Student: The target is a response regulatory domain-containing protein from Stenotrophomonas, and the design is a 68-residue minibinder.

Target: MTSLHGLRVLIVENDELNAMLLQLQLEGEGMVVTGVAPSVAVALQMLEELQPQLVFLDYWLAHGETSSPVAKQLCLQGIPFLVATGMDISLLPEVFDASIKLAKPYTGGDLANALKQALALA

Starting design: SAEFIRNVALLLKAVKKMVKRGFPFDDEHEQTFRTTIRASFGTDSEAFVQGMIDGLKAAYAEFKRLAQ

A model of the two together, with the target as the first chain:
Amino acid sequence: MTSLHGLRVLIVENDELNAMLLQLQLEGEGMVVTGVAPSVAVALQMLEELQPQLVFLDYWLAHGETSSPVAKQLCLQGIPFLVATGMDISLLPEVFDASIKLAKPYTGGDLANALKQALALA
Amino acid sequence: SAEFIRNVALLLKAVKKMVKRGFPFDDEHEQTFRTTIRASFGTDSEAFVQGMIDGLKAAYAEFKRLAQ
């Protein structure tokens, strides 16, 4: 049985309320949210500083920026992650081929299962 | 149910945090709550969603009053 309890997670999400709701959901699973990054630049800095065990990526960030560069770095570091998107998941760049993909809208149960799947792949 | 109570508590905690951080309960944030409610409670009932929104707005106002 895969447990999320105590695992340190980084949230990459540009919308402050969505990030707040997500943080509360993850804390409800017993996870520790080490940070919230609204952009690629901040996410890359936090990866270096915080060493999360798991990362939640929203695909679209602000101003046409996507989370693809963060996903590339996570692959290089072997850190498990998932990507959440409202777009057709078949259109995601290939850097996401091995990641767990979470279609919006999703339930808290969907999120928990996706995180467990991502952790199991690592 | 326990899941129902947890979902309500999560929403109230979010509203309390909104007040603490100075976030307004504006149309954009209301829409985010509506989406979250539909997903969390597995419902498309407008009456249920609107009732939850009305309750969250009331909680927001009360939390603001208490924070003075």
């Amino acid at each position: 049985m895969t447990s999320l309890h105590g695992l340190r997670v980084l949230i990459v999400e540009n919308d402050e309320l969505n990030a707040m709701l997500l943080q509360l959901q993850l804390e409800g699973e017993g996870m520790v949210v080490t940070g919230v990054a609204p952009s690629v630049a901040v996410a890359l800095q936090m990866l270096e500083e915080l060493q999360p065990q798991l990362v939640f990526l929203d695909y679209w960030l602000a101003h046409g920026e996507t989370s693809s560069p963060v996903a590339k770095q996570l692959c290089l570091q072997g850190i498990p992650f998932l990507v959440a998107t409202g777009m057709d998941i078949s259109l995601l760049p290939e850097v996401f081929d091995a990641s767990i993909k979470l279609a919006k809208p999703y339930t808290g149960g969907d999120l928990a299962n996706a995180l467990k799947q991502a952790l199991a792949l690592a | 149910s326990a899941e129902f109570i947890r979902n309500v508590a999560l929403l109230l905690k979010a509203v309390k945090k909104m007040v603490k951080r100075g976030f307004p309960f504006d149309d954009e944030h209301e829409q985010t709550f509506r989406t979250t409610i539909r997903a969390s409670f597995g419902t498309d009932s407008e009456a249920f969603v609107q009732g939850m929104i009305d309750g969250l707005k009331a909680a927001y106002a009360e939390f603001k009053r208490l924070a003075q």

How does the design sit?

Tutor: Every structure and outcome here is computed, and none is measured. The binder's first two helices and their connecting loop lie against a target helix. Binder Met18, His29, Thr32 and Phe33 surround target Leu17, while binder Lys17, Arg21 and Phe23 cover target Met20. Further along, binder Thr36 meets target Leu21, and binder Leu10 meets target Leu24 and Gln25. Each variant carries substitutions in the binder and is compared with the template, the best design so far.

Student: R21W replaces the arginine resting on target Met20. Might you tell me whether it weakens predicted binding?

Tutor: Yes, it is predicted to be weaker. The variant has no reliable pose, so contacts cannot explain why.

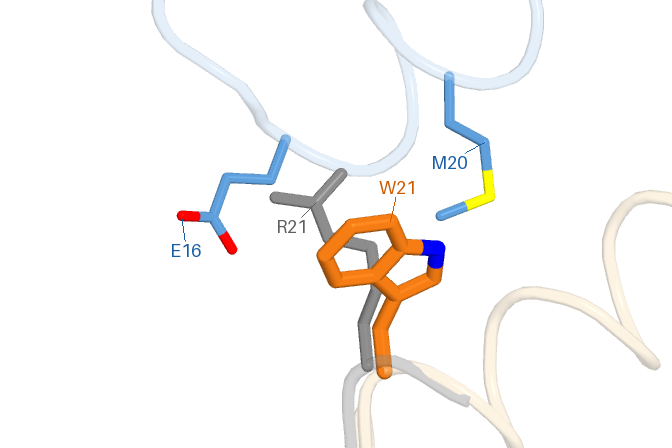
R21W near target Glu16 and Met20, with the old side chain gray, the new one orange and target residues blue. The close-ups each come from a single predicted structure, whose polar contacts are dashed; the description keeps to bonds found in a majority of the models.

Student: Binder Glu28 has no steady partner on the target. Is E28H predicted to bind more strongly?

Tutor: Yes, stronger in the prediction, and it becomes the template. His28 hydrogen-bonds to target Asp15. Removing a negative charge near that aspartate probably helps too.

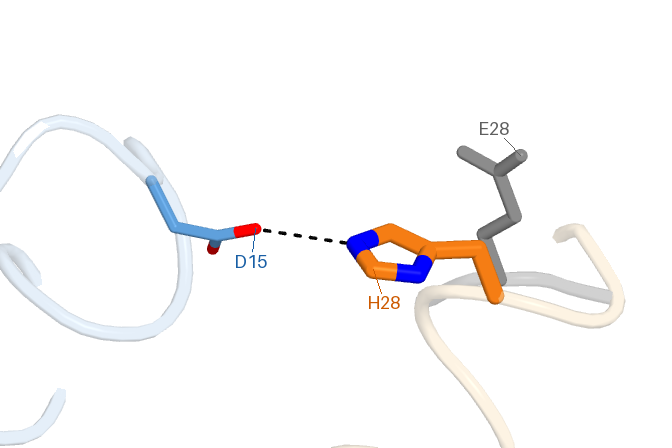
E28H beside target Asp15.

Student: Binder His29 lies against target Leu17. Where does H29I land relative to the template?

Tutor: It is predicted far below, with no dependable placement. A greasier residue beside a leucine sounds reasonable, but histidine's shape or polarity may matter here.

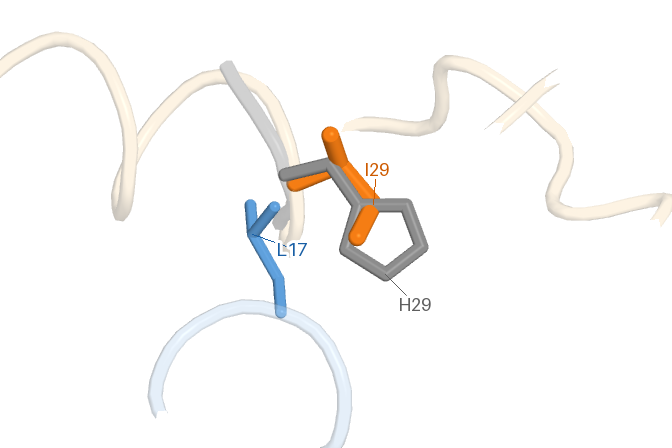
H29I beside target Leu17.

Student: Binder Phe23 touches target Glu16 and Met20. How does F23Y change modelled affinity?

Tutor: It probably lowers it greatly. Tyrosine keeps both partners, so the contacts offer no explanation. Its hydroxyl may be costly to shield from water.

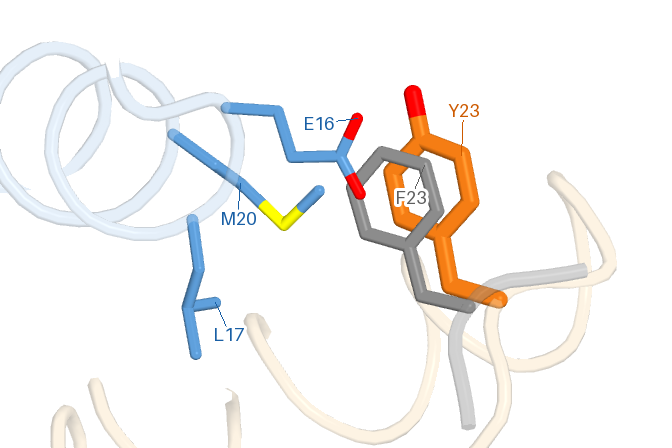
F23Y with target Glu16, Leu17 and Met20.

Student: Binder Ser40 only grazes target Gln25. Is the predicted effect of S40K on affinity positive, negative or null?

Tutor: Negative, although Lys40 hydrogen-bonds to that glutamine and binder Met18 gains contact with target Met20. Restraining a long, charged side chain may cost more than the bond returns.

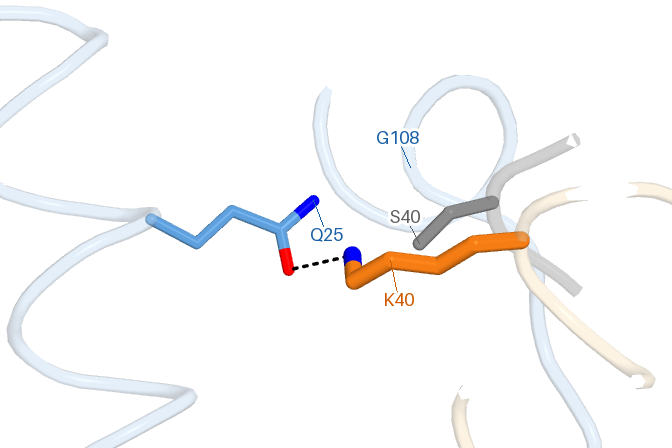
S40K with target Gln25 and Gly108.

Student: F23Q replaces the ring lying on target Glu16 and Met20. Should we expect a weaker binder?

Tutor: Yes, weaker as modelled. Gln23 hydrogen-bonds to target Glu16 but no longer covers target Met20, suggesting that the nonpolar contact is worth more.

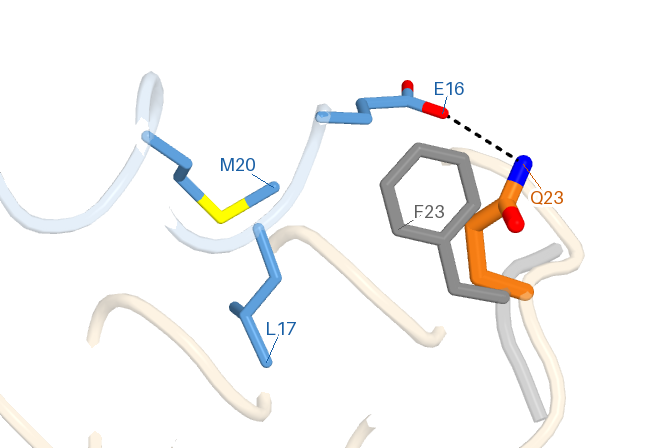
F23Q with target Glu16, Leu17 and Met20.

Student: R21W, H28R and H29Y together replace residues contacting target Met20, Asp15 and Leu17, respectively. Is predicted binding stronger?

Tutor: No, it is predicted to be much weaker, and the pose is uncertain. R21W is unfavorable alone in the starting design, but the blame here cannot be divided.

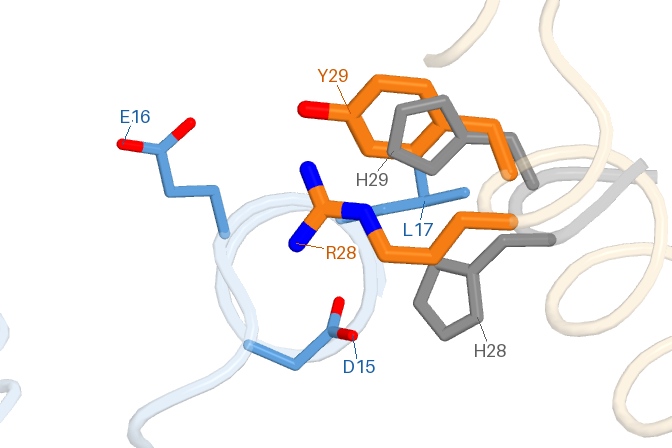
H29Y and H28R with target Asp15, Glu16 and Leu17.

Student: Binder Leu10 rests on target Leu24 and Gln25. Where does L10K land?

Tutor: Far below the template in the prediction. Lysine reaches the same residues, but probably pays for bringing a charge against a hydrophobic patch.

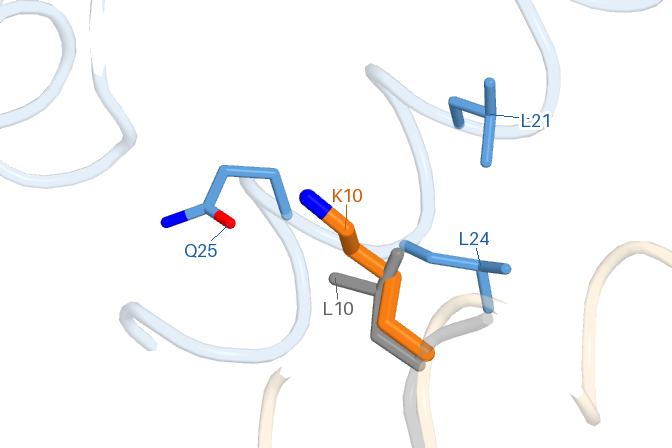
L10K with target Leu21, Leu24 and Gln25.

Student: How does L10W, at that same contact with target Leu24 and Gln25, change computed affinity?

Tutor: It probably lowers it. Tryptophan keeps both partners and adds target Leu21, but its broad ring may fit awkwardly. Touching more need not mean fitting better.

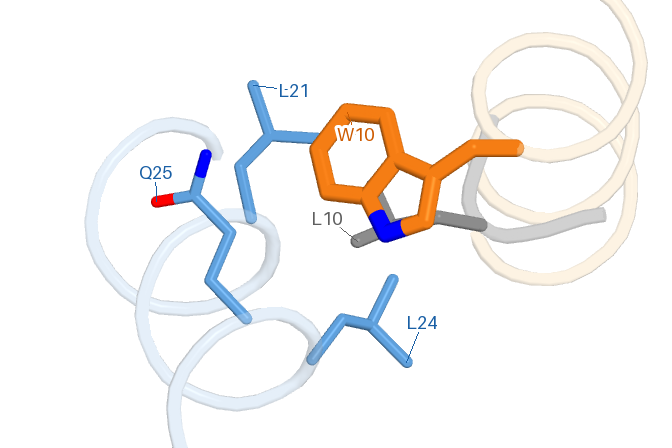
L10W with target Leu21, Leu24 and Gln25.

Student: A14S, R21M and A39V come together. The old residues respectively touch target Leu21, touch target Met20, and brush target Tyr106 and Thr107. Is the predicted effect positive, negative or null?

Tutor: Strongly negative. With no trustworthy pose and three simultaneous substitutions, the cause remains open.

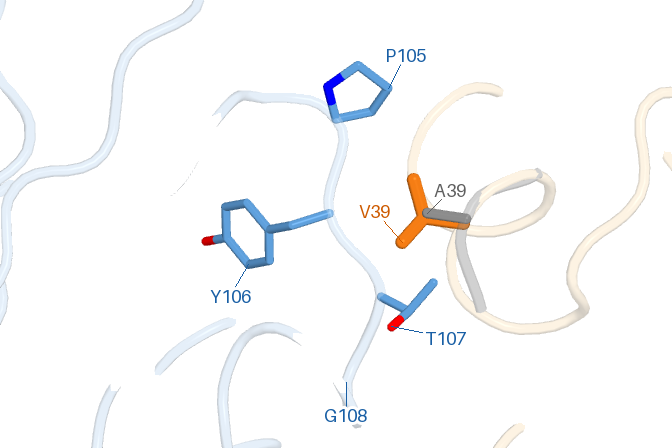
A39V, with the variant overlaid on the template's pose, near target Pro105, Tyr106, Thr107 and Gly108.

Student: F23E puts an acid where phenylalanine meets target Glu16 and Met20. I wonder, does predicted binding weaken?

Tutor: Yes, greatly. Glu23 only skims target Leu17, and the binder shifts, perhaps repelled by target Glu16. Binder Arg6 gains a salt bridge to target Glu27, binder Leu11 reaches target Leu24, and binder Lys13 moves from that leucine to target Met20. However, binder Leu10 loses target Gln25, and binder Arg21 loses target Met20.

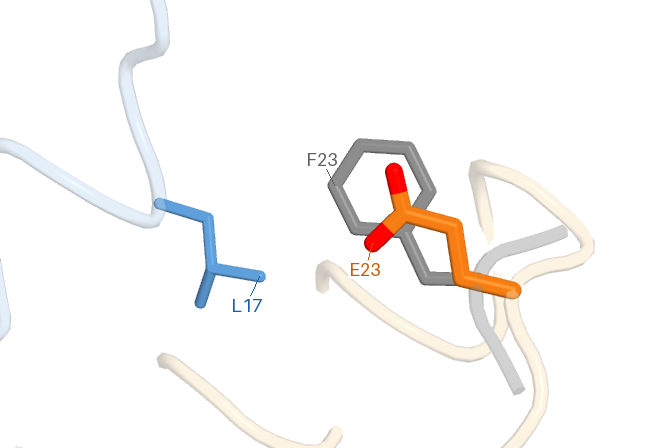
F23E near target Leu17, with the old binder overlaid on the new pose.

Student: F23M replaces that same phenylalanine on target Glu16 and Met20. Is it a stronger binder in the model?

Tutor: Yes, predicted stronger, so it joins E28H in the template. Met23 keeps both partners and adds target Leu17. Binder Met18 also reaches target Met20, and binder Arg21 forms a salt bridge with target Glu16. A flexible, nonpolar chain probably follows this surface better than a rigid ring.

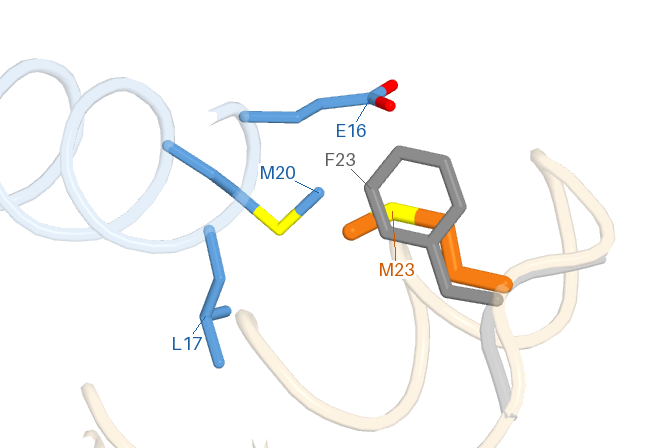
F23M with target Glu16, Leu17 and Met20.

Student: Where does L10I land, given that binder Leu10 lies on target Leu24 and Gln25?

Tutor: About on par in the prediction, so the template keeps leucine. Isoleucine holds the same partners, probably because its size and greasiness are similar. A salt bridge appears between binder Arg6 and target Glu29, without evident gain.

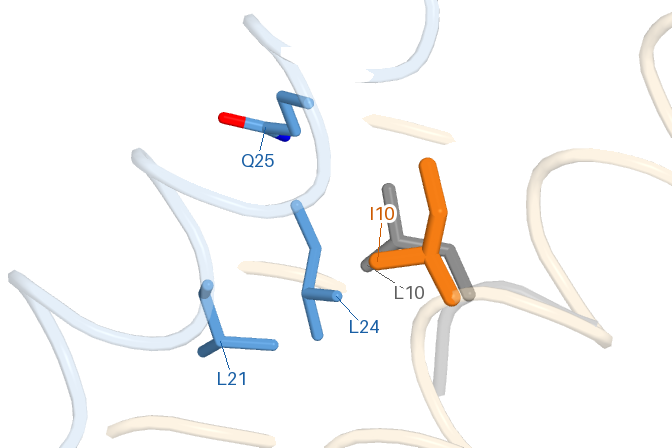
L10I with target Leu21, Leu24 and Gln25.

Student: Binder Ala14 now grazes target Met20, Leu21 and Leu24, binder Phe33 touches target Leu17, and binder Thr36 touches target Leu21. How do A14I, F33I and T36D together change expected affinity?

Tutor: They probably lower it sharply. Ile14 presses on the residues alanine grazes, Ile33 and Asp36 keep their partners, and Asp36 hydrogen-bonds to target Gln25. Yet binder Leu10 loses that glutamine, and binder Met18 loses target Met20. Crowding, a lost ring or a charge beside leucine could each contribute.

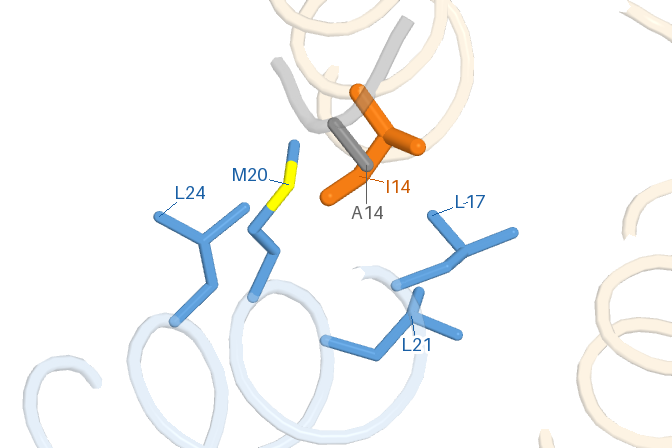
A14I with target Leu17, Met20, Leu21 and Leu24.

Student: Binder Lys17 touches target Met20 and Leu24, binder Thr36 touches target Leu21, and binder Gly42 has no steady partner. Is the predicted effect of K17L, T36Y and G42E together positive, negative or null?

Tutor: Positive, and all three enter the template. Binder Leu17 keeps lysine's partners. Tyr36 lies on target Leu21 and Gln25, hydrogen-bonding to the latter, and Glu42 reaches target Thr107. The broader interface may explain the gain, but no single substitution can take the credit.

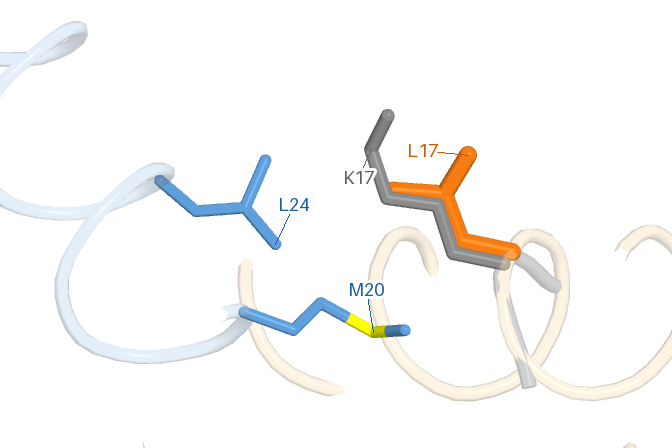
K17L with target Met20 and Leu24.

Student: Take A14R, M18L and A39V. Binder Ala14 brushes target Met20, Leu21 and Leu24, binder Met18 rests on target Leu17 and Met20, and binder Ala39 skims target Pro105, Tyr106 and Thr107. Might predicted binding be weaker?

Tutor: Yes, by a wide margin, and no reliable pose emerges. Arginine may be too large for alanine's space, though nothing isolates it.

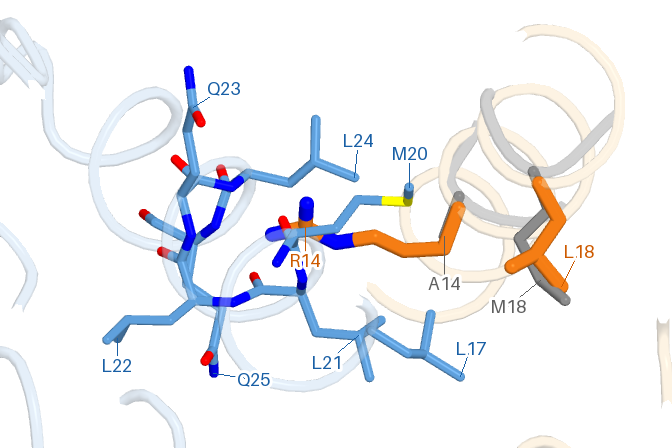
A14R and M18L, with the variant overlaid on the template's pose, near target Leu17 and Met20 through Gln25.

Student: Binder Leu17 covers target Met20 and Leu24. Is L17E predicted to bind more strongly?

Tutor: No, it comes out about equivalent, and leucine stays. Glu17 keeps only target Met20. This tolerance suggests that the earlier triple gain owes little to the leucine's hydrophobicity.

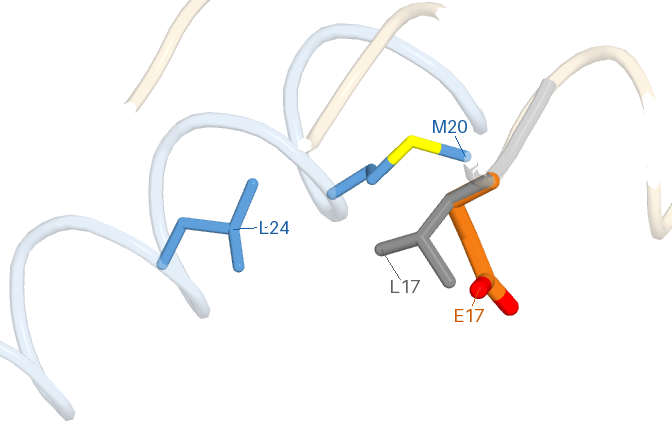
L17E with target Met20 and Leu24.

Student: Binder Leu10 touches target Leu24 and Gln25, binder Ala39 grazes target Pro105 through Thr107, and binder Glu42 touches target Thr107. Where does L10F with A39S and E42D land?

Tutor: It is predicted far below the template. Phe10 adds target Leu21, and Ser39 hydrogen-bonds to the backbone of target Tyr106. However, Asp42 has no steady contact, and binder Met23 loses target Met20. The bulkier ring or shorter acid may contribute, but the three effects cannot be separated.

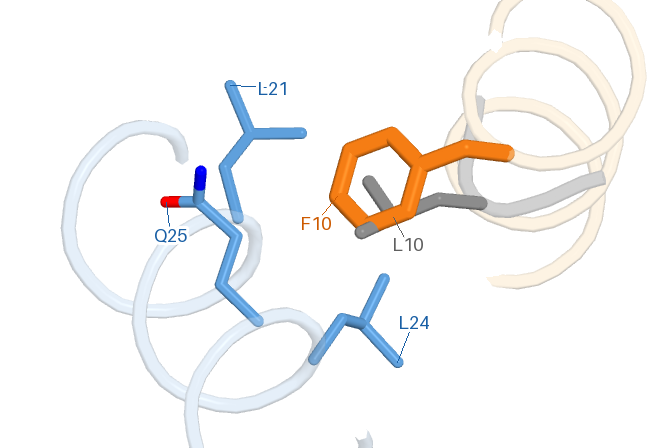
L10F with target Leu21, Leu24 and Gln25.

Student: Which design is best overall?

Tutor: The one carrying E28H, F23M, K17L, T36Y and G42E. It ranks far above the start, with a confidently predicted interface.

Final design: SAEFIRNVALLLKAVKLMVKRGMPFDDHHEQTFRTYIRASFETDSEAFVQGMIDGLKAAYAEFKRLAQ

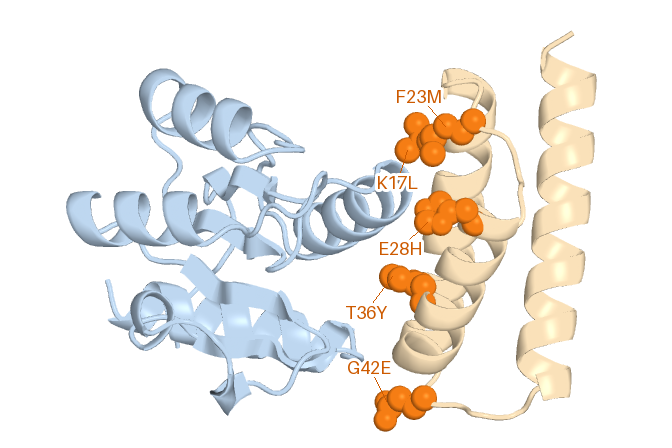
The final complex, with the target pale blue, the binder pale orange and side chains differing from the start as orange spheres.

Student: So what does this target want from a binder?

Tutor: The predictions favor well-fitted nonpolar cover over target Leu17, Met20, Leu21 and Leu24. On the binder, that means leucine or isoleucine at position 10 and methionine at 23, with Met18, Arg21, His29, Thr32 and Phe33 retained around target Leu17 and Met20. At the edges, they favor binder His28 bonding to target Asp15 and, judged only within a combination, binder Tyr36 on target Leu21 and Gln25 with binder Glu42 on target Thr107. Binder position 17 accepts leucine or glutamate.

They disfavor lysine or tryptophan at binder position 10, polar or charged groups at 23, tryptophan at 21, isoleucine at 29 and lysine at 40. Enlarging binder Ala14 or Ala39 looks risky, although that evidence comes only from combinations. Several variants gain a hydrogen bond and still fall behind, so the predictions favor adding polar contacts where the nonpolar fit is preserved.